Side-chain changes in a nanobody directed at an AlpA family regulator

The target was an AlpA family transcriptional regulator from Tamilnaduibacter salinus, and the sequence used may represent only one domain of the protein.

Target sequence: MLKETNTSPHDQTETFLRRHEVEKLTGLGRSTIYLWMRQGHFPRPFKIGPRAVAWKRSSIQAWMDQRGGAA

The binder was a 121-residue nanobody (VHH), with this starting sequence: EVQLVESGGGLVQPGGSLRLSCAASGRTSGTSAFGWFRQAPGKGRELVASIFVRSGDTYYPDSVEGRFTISRDNAKRMVYLQMNSLRAEDTAVYYCAAIEPLSSAILLLYWGQGTQVTVSS

The predicted pose of the binder on its target:
Amino acid sequence: MLKETNTSPHDQTETFLRRHEVEKLTGLGRSTIYLWMRQGHFPRPFKIGPRAVAWKRSSIQAWMDQRGGAA
Amino acid sequence: EVQLVESGGGLVQPGGSLRLSCAASGRTSGTSAFGWFRQAPGKGRELVASIFVRSGDTYYPDSVEGRFTISRDNAKRMVYLQMNSLRAEDTAVYYCAAIEPLSSAILLLYWGQGTQVTVSS
Repeated sequence: MLKETNTSPHDQTETFLRRHEVEKLTGLGRSTIYLWMRQGHFPRPFKIGPRAVAWKRSSIQAWMDQRGGAA
Repeated sequence: EVQLVESGGGLVQPGGSLRLSCAASGRTSGTSAFGWFRQAPGKGRELVASIFVRSGDTYYPDSVEGRFTISRDNAKRMVYLQMNSLRAEDTAVYYCAAIEPLSSAILLLYWGQGTQVTVSS
């Protein structure tokens, strides 16, 4: 029998954060975010429009978790 | 909740064309834009086309501009990606996405299952 899809719409969703929310969550300013991205020390965003980027929330959370839970 | 199902992928020669389709169902009232993303083996998923629901404005990165066209048929709840002048580097799994802003800074994306496009001689 053909395998029925076991993927629900919720399983194929992802939350993305614009730079403003990333700054708010991480405490980093814009220039630090981009500097650290260039250095390989911060997650790279998805381009979602002509001048719009956004980061996966999971990537930002993982980055924050790796820094030892510094709140 | 939005459900998206892609179709139309396949094997095509360089220079050829394909049209991908994306059937959208469920609650789409929160969707502000639809997009097509692609993911080549070993690479991250990247946006290749988007269309804003209210304005109809479209966006394409330089790598596909002039070759790819996104469109919608609202009556049929379909989103399309016309791909022309295909090249080997266009080989990827192509995903339809519905973009729902939860706030000015937080977006929820719904993904389809993906459809394989292979450009090879």

Residues are numbered sequentially along each chain, not by an antibody numbering scheme. All structures and binding effects described here were computed predictions, and none was measured experimentally.

The site on the target comprised a strand from Gln12 to Leu17, the adjoining loop residue Arg18 and helical Glu21, and a second stretch from Phe46 to Pro50, with Ala54 nearby. In the starting model, the binder's CDR3 and the following framework residue lay along the first strand, forming backbone hydrogen bonds from binder residues 105, 107, 109 and 111 to target Arg18, Phe16, Glu14 and Gln12, respectively. The binder's framework residues Phe37, Arg45 and Leu47 and its CDR2 residue Tyr59 met the second stretch. Each round made one change to the best design so far, called the baseline.

1. Predicted binding worsened greatly when Leu109 in CDR3 was changed to Asn. The leucine had packed against target Phe16 while its backbone paired with Glu14, and the variant could not be placed on the target with confidence. A small polar amide was probably a poor substitute for hydrocarbon beside the aromatic ring. The baseline was unchanged.

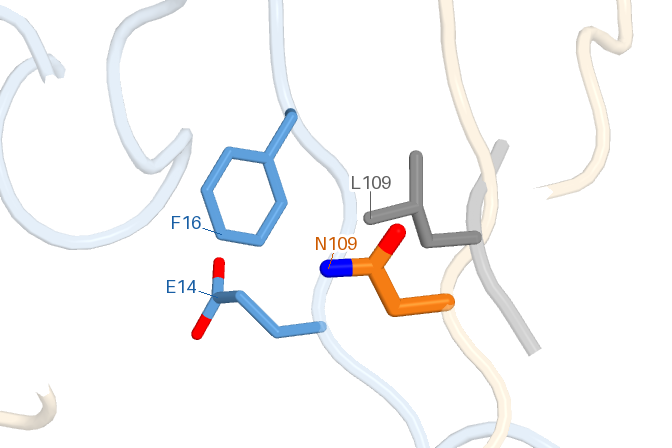
Leu109 to Asn near target Glu14 and Phe16, with the old side chain in gray, the new one in orange and target residues in blue. In every panel, a dashed line is a polar contact in that particular model; the description keeps to bonds found in a majority of the models.

2. For Ala105 to Tyr, also in CDR3, the computed verdict was neutral. The backbone hydrogen bond to target Arg18 persisted, while the side chain exchanged packing on Glu21 for packing on Arg18 and His20. Elsewhere, binder Trp111 lost contact with target Thr13. The position apparently had room for a ring but drew no net benefit from it, and alanine was kept.

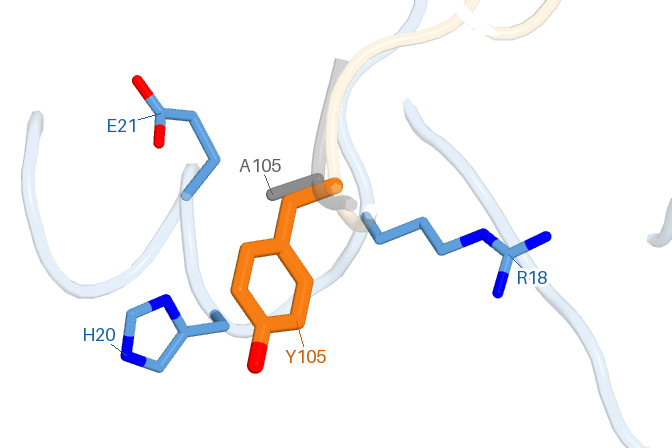
Ala105 to Tyr, shown with target Arg18, His20 and Glu21.

3. Engineered into the baseline, the change of CDR3 Tyr110 to Ala was predicted to loosen binding severely. The tyrosine had rested against target Thr13, and without it no reliable arrangement of the complex emerged. The ring may have covered this part of the target strand or supported the shape of CDR3, roles a methyl group could hardly fill. Tyrosine stayed.

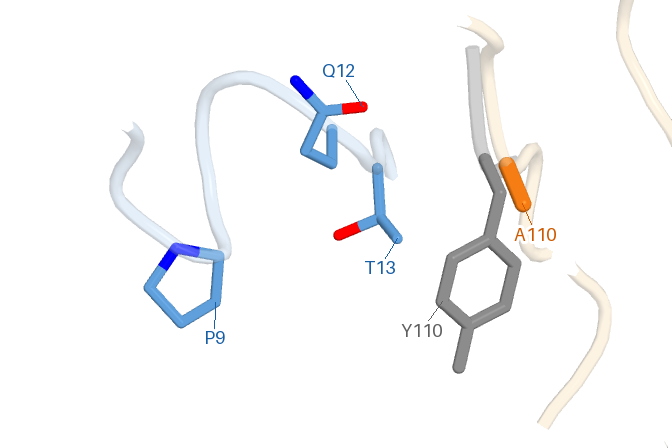
Tyr110 to Ala, shown with target Pro9, Gln12 and Thr13.

4. When introduced into CDR3, Leu107 to Phe impaired predicted binding. The phenylalanine kept both the backbone bond and the packing that leucine had made with target Phe16, and it also reached Arg18 and Ile48. Touching more of the target was therefore no guarantee of improvement, perhaps because the rigid ring crowded a space better suited to leucine. The change was dropped.

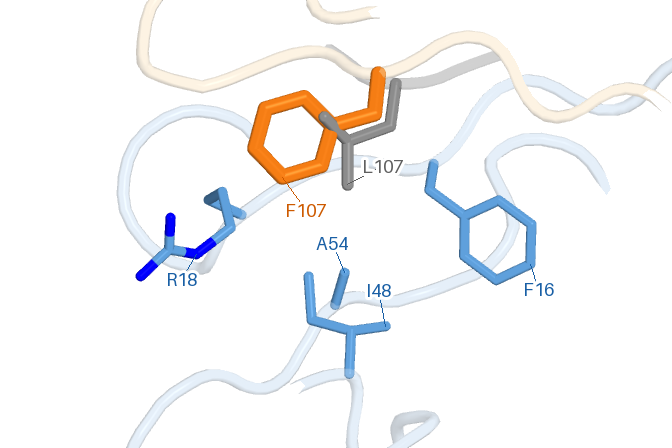
Leu107 to Phe among target Phe16, Arg18, Ile48 and Ala54.

5. With Tyr59 in CDR2 changed to Leu, the design ranked far below the baseline as a predicted binder. The tyrosine had lain across target Lys47, Gly49 and Pro50, whereas the variant's position on the target was uncertain. Flat rings stack well against glycine backbone and proline, and a shorter, branched side chain probably could not cover the same surface. Tyr59 was retained.

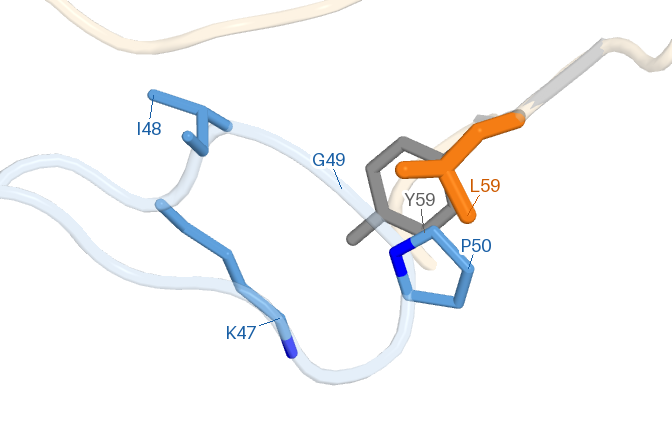
Tyr59 to Leu beside target Lys47, Ile48, Gly49 and Pro50, with the variant laid onto the earlier design's pose.

6. Modelled binding deteriorated sharply with the CDR3 change Leu108 to Pro. The leucine had only grazed target Thr13, Glu14 and Thr15, yet its replacement left no dependable model of the complex. Proline restricts the backbone and lacks an amide hydrogen, so it may have distorted the strand between binder residues 107 and 109, both of which paired with the target. It was not adopted.

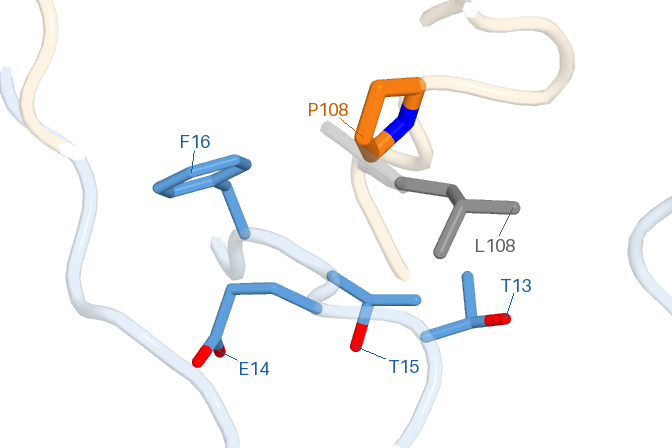
Leu108 to Pro opposite target Thr13, Glu14, Thr15 and Phe16.

7. Ala105 to Ser was assessed as making essentially no difference to predicted binding. Serine preserved the backbone bond to target Arg18 and replaced alanine's packing on Glu21 with a hydrogen bond to that residue. Together with the tyrosine result, this suggested that the position contributed mainly through its backbone. The baseline kept alanine.

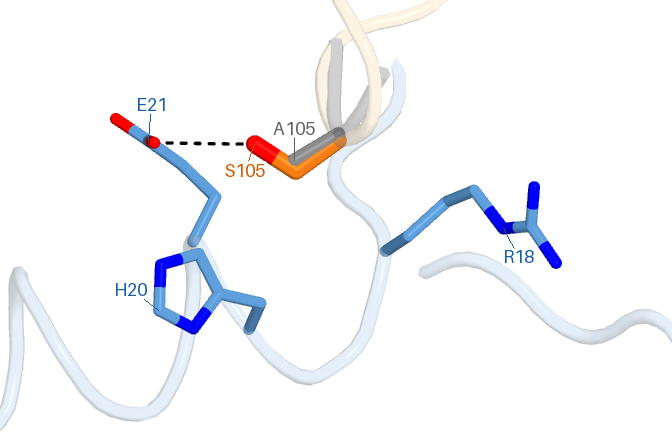
Ala105 to Ser, shown with target Arg18, His20 and Glu21.

8. Built into the baseline, Leu108 to Gln tightened predicted binding. Where leucine had made only glancing contact, glutamine formed hydrogen bonds to target Thr15 and to the backbone of Glu14. Its flexible side chain, ending in an amide that can both donate and accept hydrogen bonds, appeared to suit this polar surface, and unlike proline it left the backbone unconstrained. Gln108 entered the baseline.

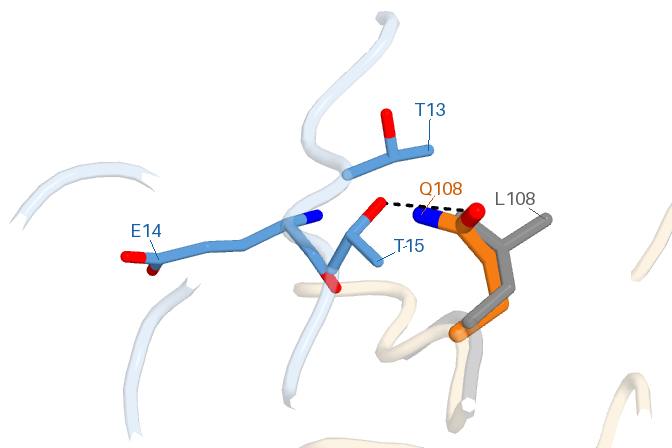
Leu108 to Gln opposite target Thr13, Glu14 and Thr15.

9. Introducing Leu109 to Phe improved predicted binding to the target. The contacts were of the same kind before and after, a backbone bond to target Glu14 and packing on Phe16, so they did not themselves explain the gain. A larger, wholly nonpolar ring plausibly filled the space against Phe16 more completely. Phe109 was carried forward alongside Gln108.

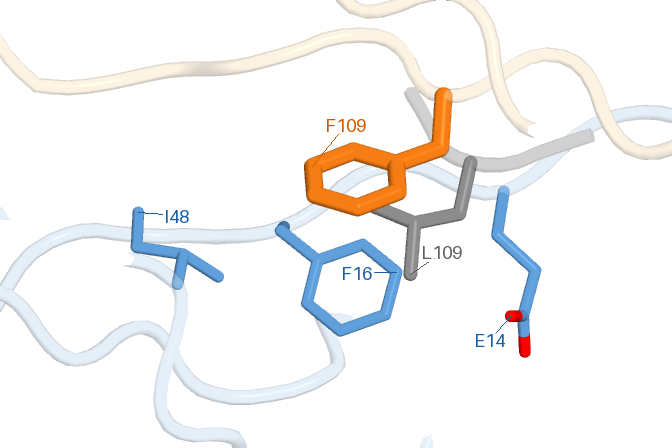
Leu109 to Phe near target Glu14, Phe16 and Ile48.

10. With Leu107 to Phe, now in the presence of Gln108 and Phe109, the binder was expected to fall far below the baseline. Leucine at this stage packed on target Arg18. Phenylalanine retained that contact and the backbone bond to Phe16 and added Ile48, while binder Gln108 gained a hydrogen bond to target Thr13. These additions did not account for the loss, although crowding would fit both rounds at this position and might have been aggravated by the ring at 109. Leucine remained.

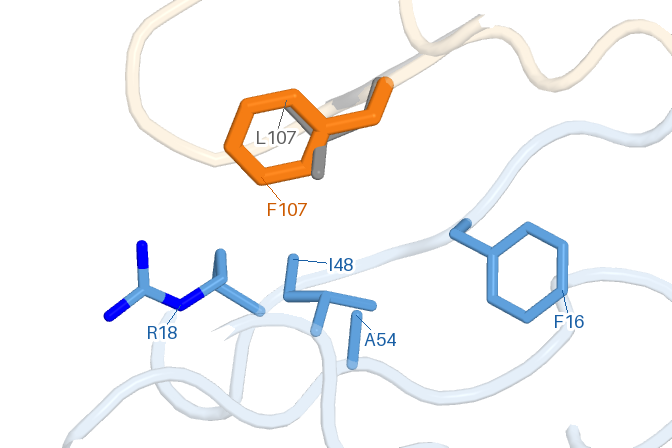
Leu107 to Phe in the Gln108 and Phe109 background, among target Phe16, Arg18, Ile48 and Ala54.

11. Predicted binding became much worse with Phe109 changed to Tyr. The backbone bond to target Glu14 and the packing on Phe16 both survived, but neighbouring binder Gln108 lost its hydrogen bond to the Glu14 backbone. Since tyrosine differs only by a hydroxyl, the likely cause was a polar group in a confined, nonpolar space, consistent with the earlier asparagine result. Phe109 was kept.

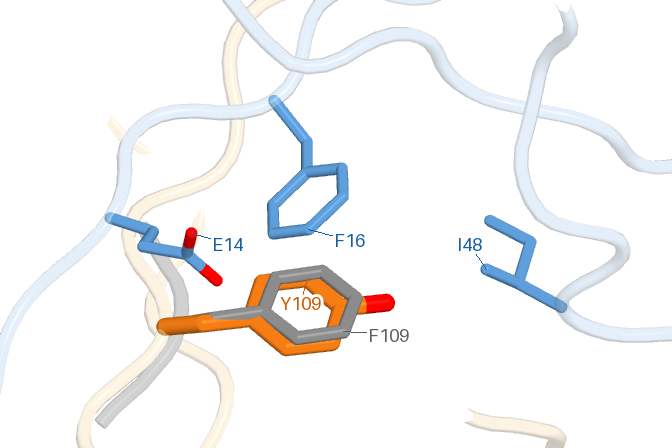
Phe109 to Tyr near target Glu14, Phe16 and Ile48.

12. For Ala33 to Gln, in CDR1, the computed verdict was a gain. Alanine had made no consistent contact with the target, whereas glutamine reached the backbone of target Ile48 and formed a hydrogen bond. The longer side chain seemed to provide an additional anchor on the second stretch of the site. Gln33 joined the baseline.

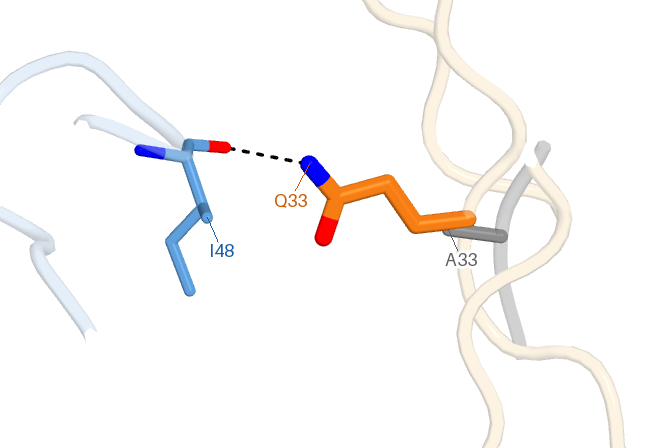
Ala33 to Gln, shown with target Ile48.

13. Placed in this baseline, the CDR3 change Ile106 to Val roughly preserved predicted binding. Valine packed on target Leu17 and Glu21 as isoleucine had, and binder Gln108 picked up contact with target Thr13. The smaller branched side chain apparently sufficed, but it offered no advantage and was not carried forward.

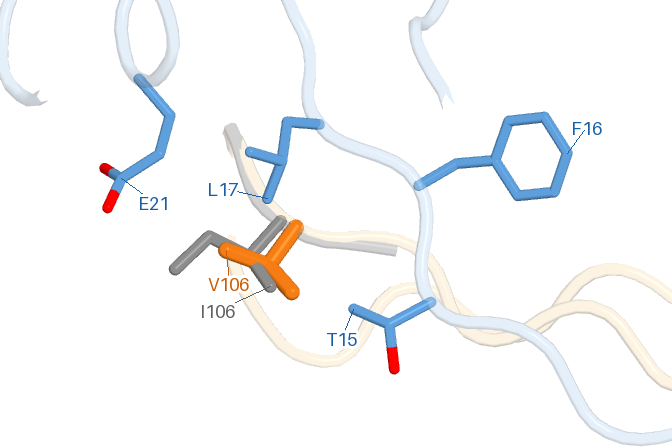
Ile106 to Val, shown with target Thr15, Phe16, Leu17 and Glu21.

14. When introduced into the binder, Phe109 to Asn greatly impaired predicted binding. In this baseline the phenylalanine packed on both target Phe16 and Ile48. Asparagine kept Phe16 and the backbone bond to Glu14 but lost Ile48. Binder Leu107 gained contact with target Phe16, while binder Arg45 and Leu47 lost their packing on target Phe46 and Lys47, respectively. A nonpolar side chain at 109 thus appeared to help seat the binder against both stretches of the site, and phenylalanine stayed.

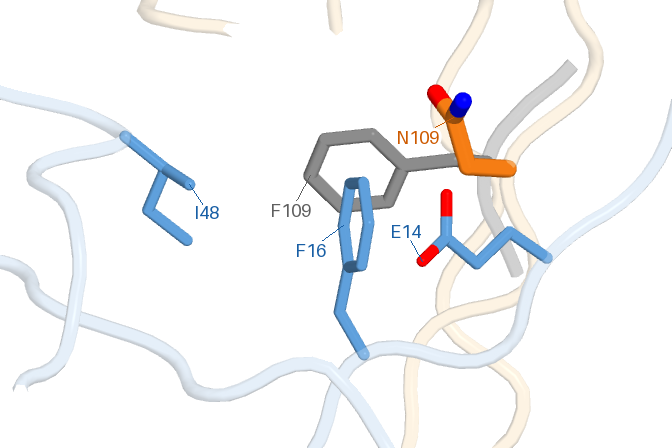
Phe109 to Asn near target Glu14, Phe16 and Ile48.

15. With Ile106 changed to Trp, the predicted ranking was about level with the baseline. Tryptophan kept the packing on target Leu17 and Glu21, extended to Thr15 and Arg57, and formed a hydrogen bond to Glu21. Since neither valine nor tryptophan shifted the outcome, the position was probably open enough to accept hydrophobic side chains of very different sizes. Isoleucine was retained.

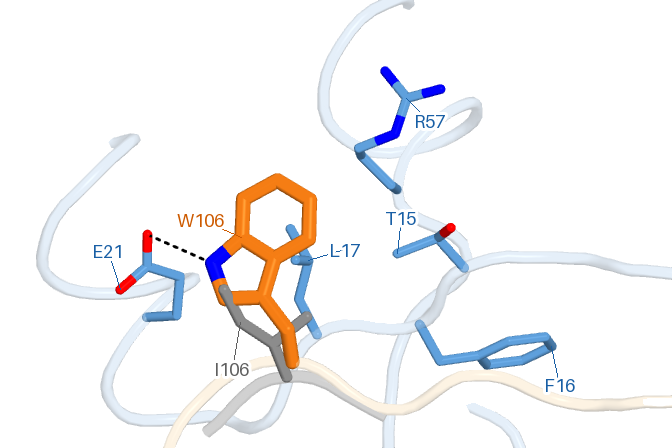
Ile106 to Trp, shown with target Thr15, Phe16, Leu17, Glu21 and Arg57.

16. Predicted binding held with Ser104 in CDR3 changed to Asp. Serine had only brushed target Arg18, and aspartate made similarly faint contact with Arg18 and His20, while binder Ala105 gained packing on His20. No salt bridge to the arginine appeared, suggesting that the charge was too peripheral to matter. Serine was kept.

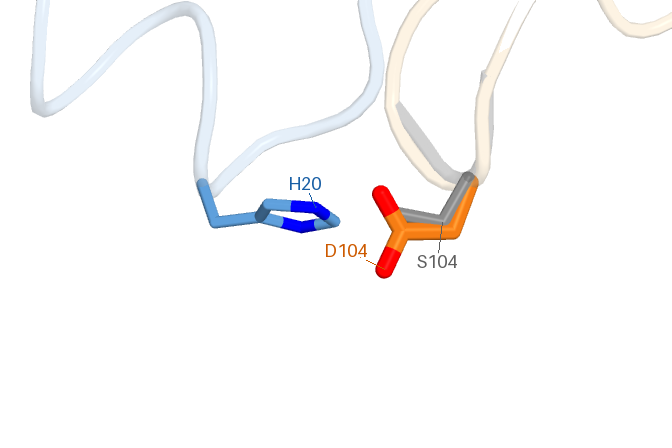
Ser104 to Asp, shown with target His20.

The best design overall combined Ala33 to Gln, Leu108 to Gln and Leu109 to Phe. It was predicted to bind far better than the starting nanobody, and its interface was modelled with confidence.

Final sequence: EVQLVESGGGLVQPGGSLRLSCAASGRTSGTSQFGWFRQAPGKGRELVASIFVRSGDTYYPDSVEGRFTISRDNAKRMVYLQMNSLRAEDTAVYYCAAIEPLSSAILQFYWGQGTQVTVSS

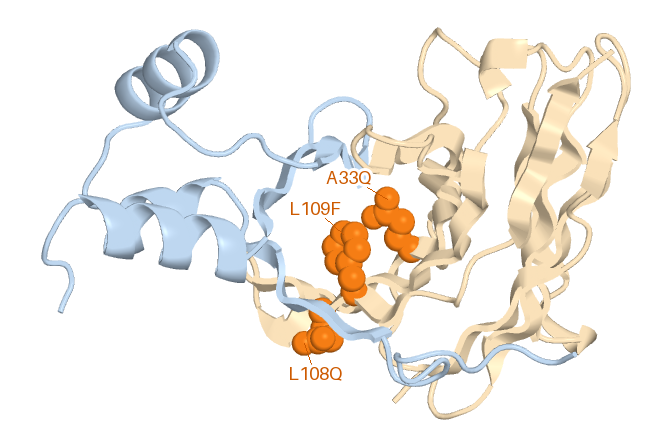
The whole final complex, with the target in pale blue, the binder in pale orange and the side chains that differ from the start as orange spheres.

Taken together, the predictions favored a binder whose backbone paired with target Gln12, Glu14, Phe16 and Arg18, with side chains matched to the surface along that strand. Binder position 109 called for a nonpolar group against target Phe16 and Ile48, preferably phenylalanine. Position 108 favored glutamine facing target Glu14 and Thr15, position 107 preferred leucine to a ring, and position 110 needed its tyrosine over target Thr13. On the second stretch, the predictions favored binder Tyr59 across target Lys47, Gly49 and Pro50, and binder Gln33 reaching the backbone of target Ile48. Binder Phe37, Arg45, Leu47 and Trp111 also contacted the target but were never varied.

Binder positions 104 to 106 tolerated every change tried without predicted benefit, even when new contacts formed. The changes to avoid, according to the predictions, were asparagine or tyrosine at 109, proline at 108, phenylalanine at 107, and the removal of the ring by alanine at 110 or leucine at 59.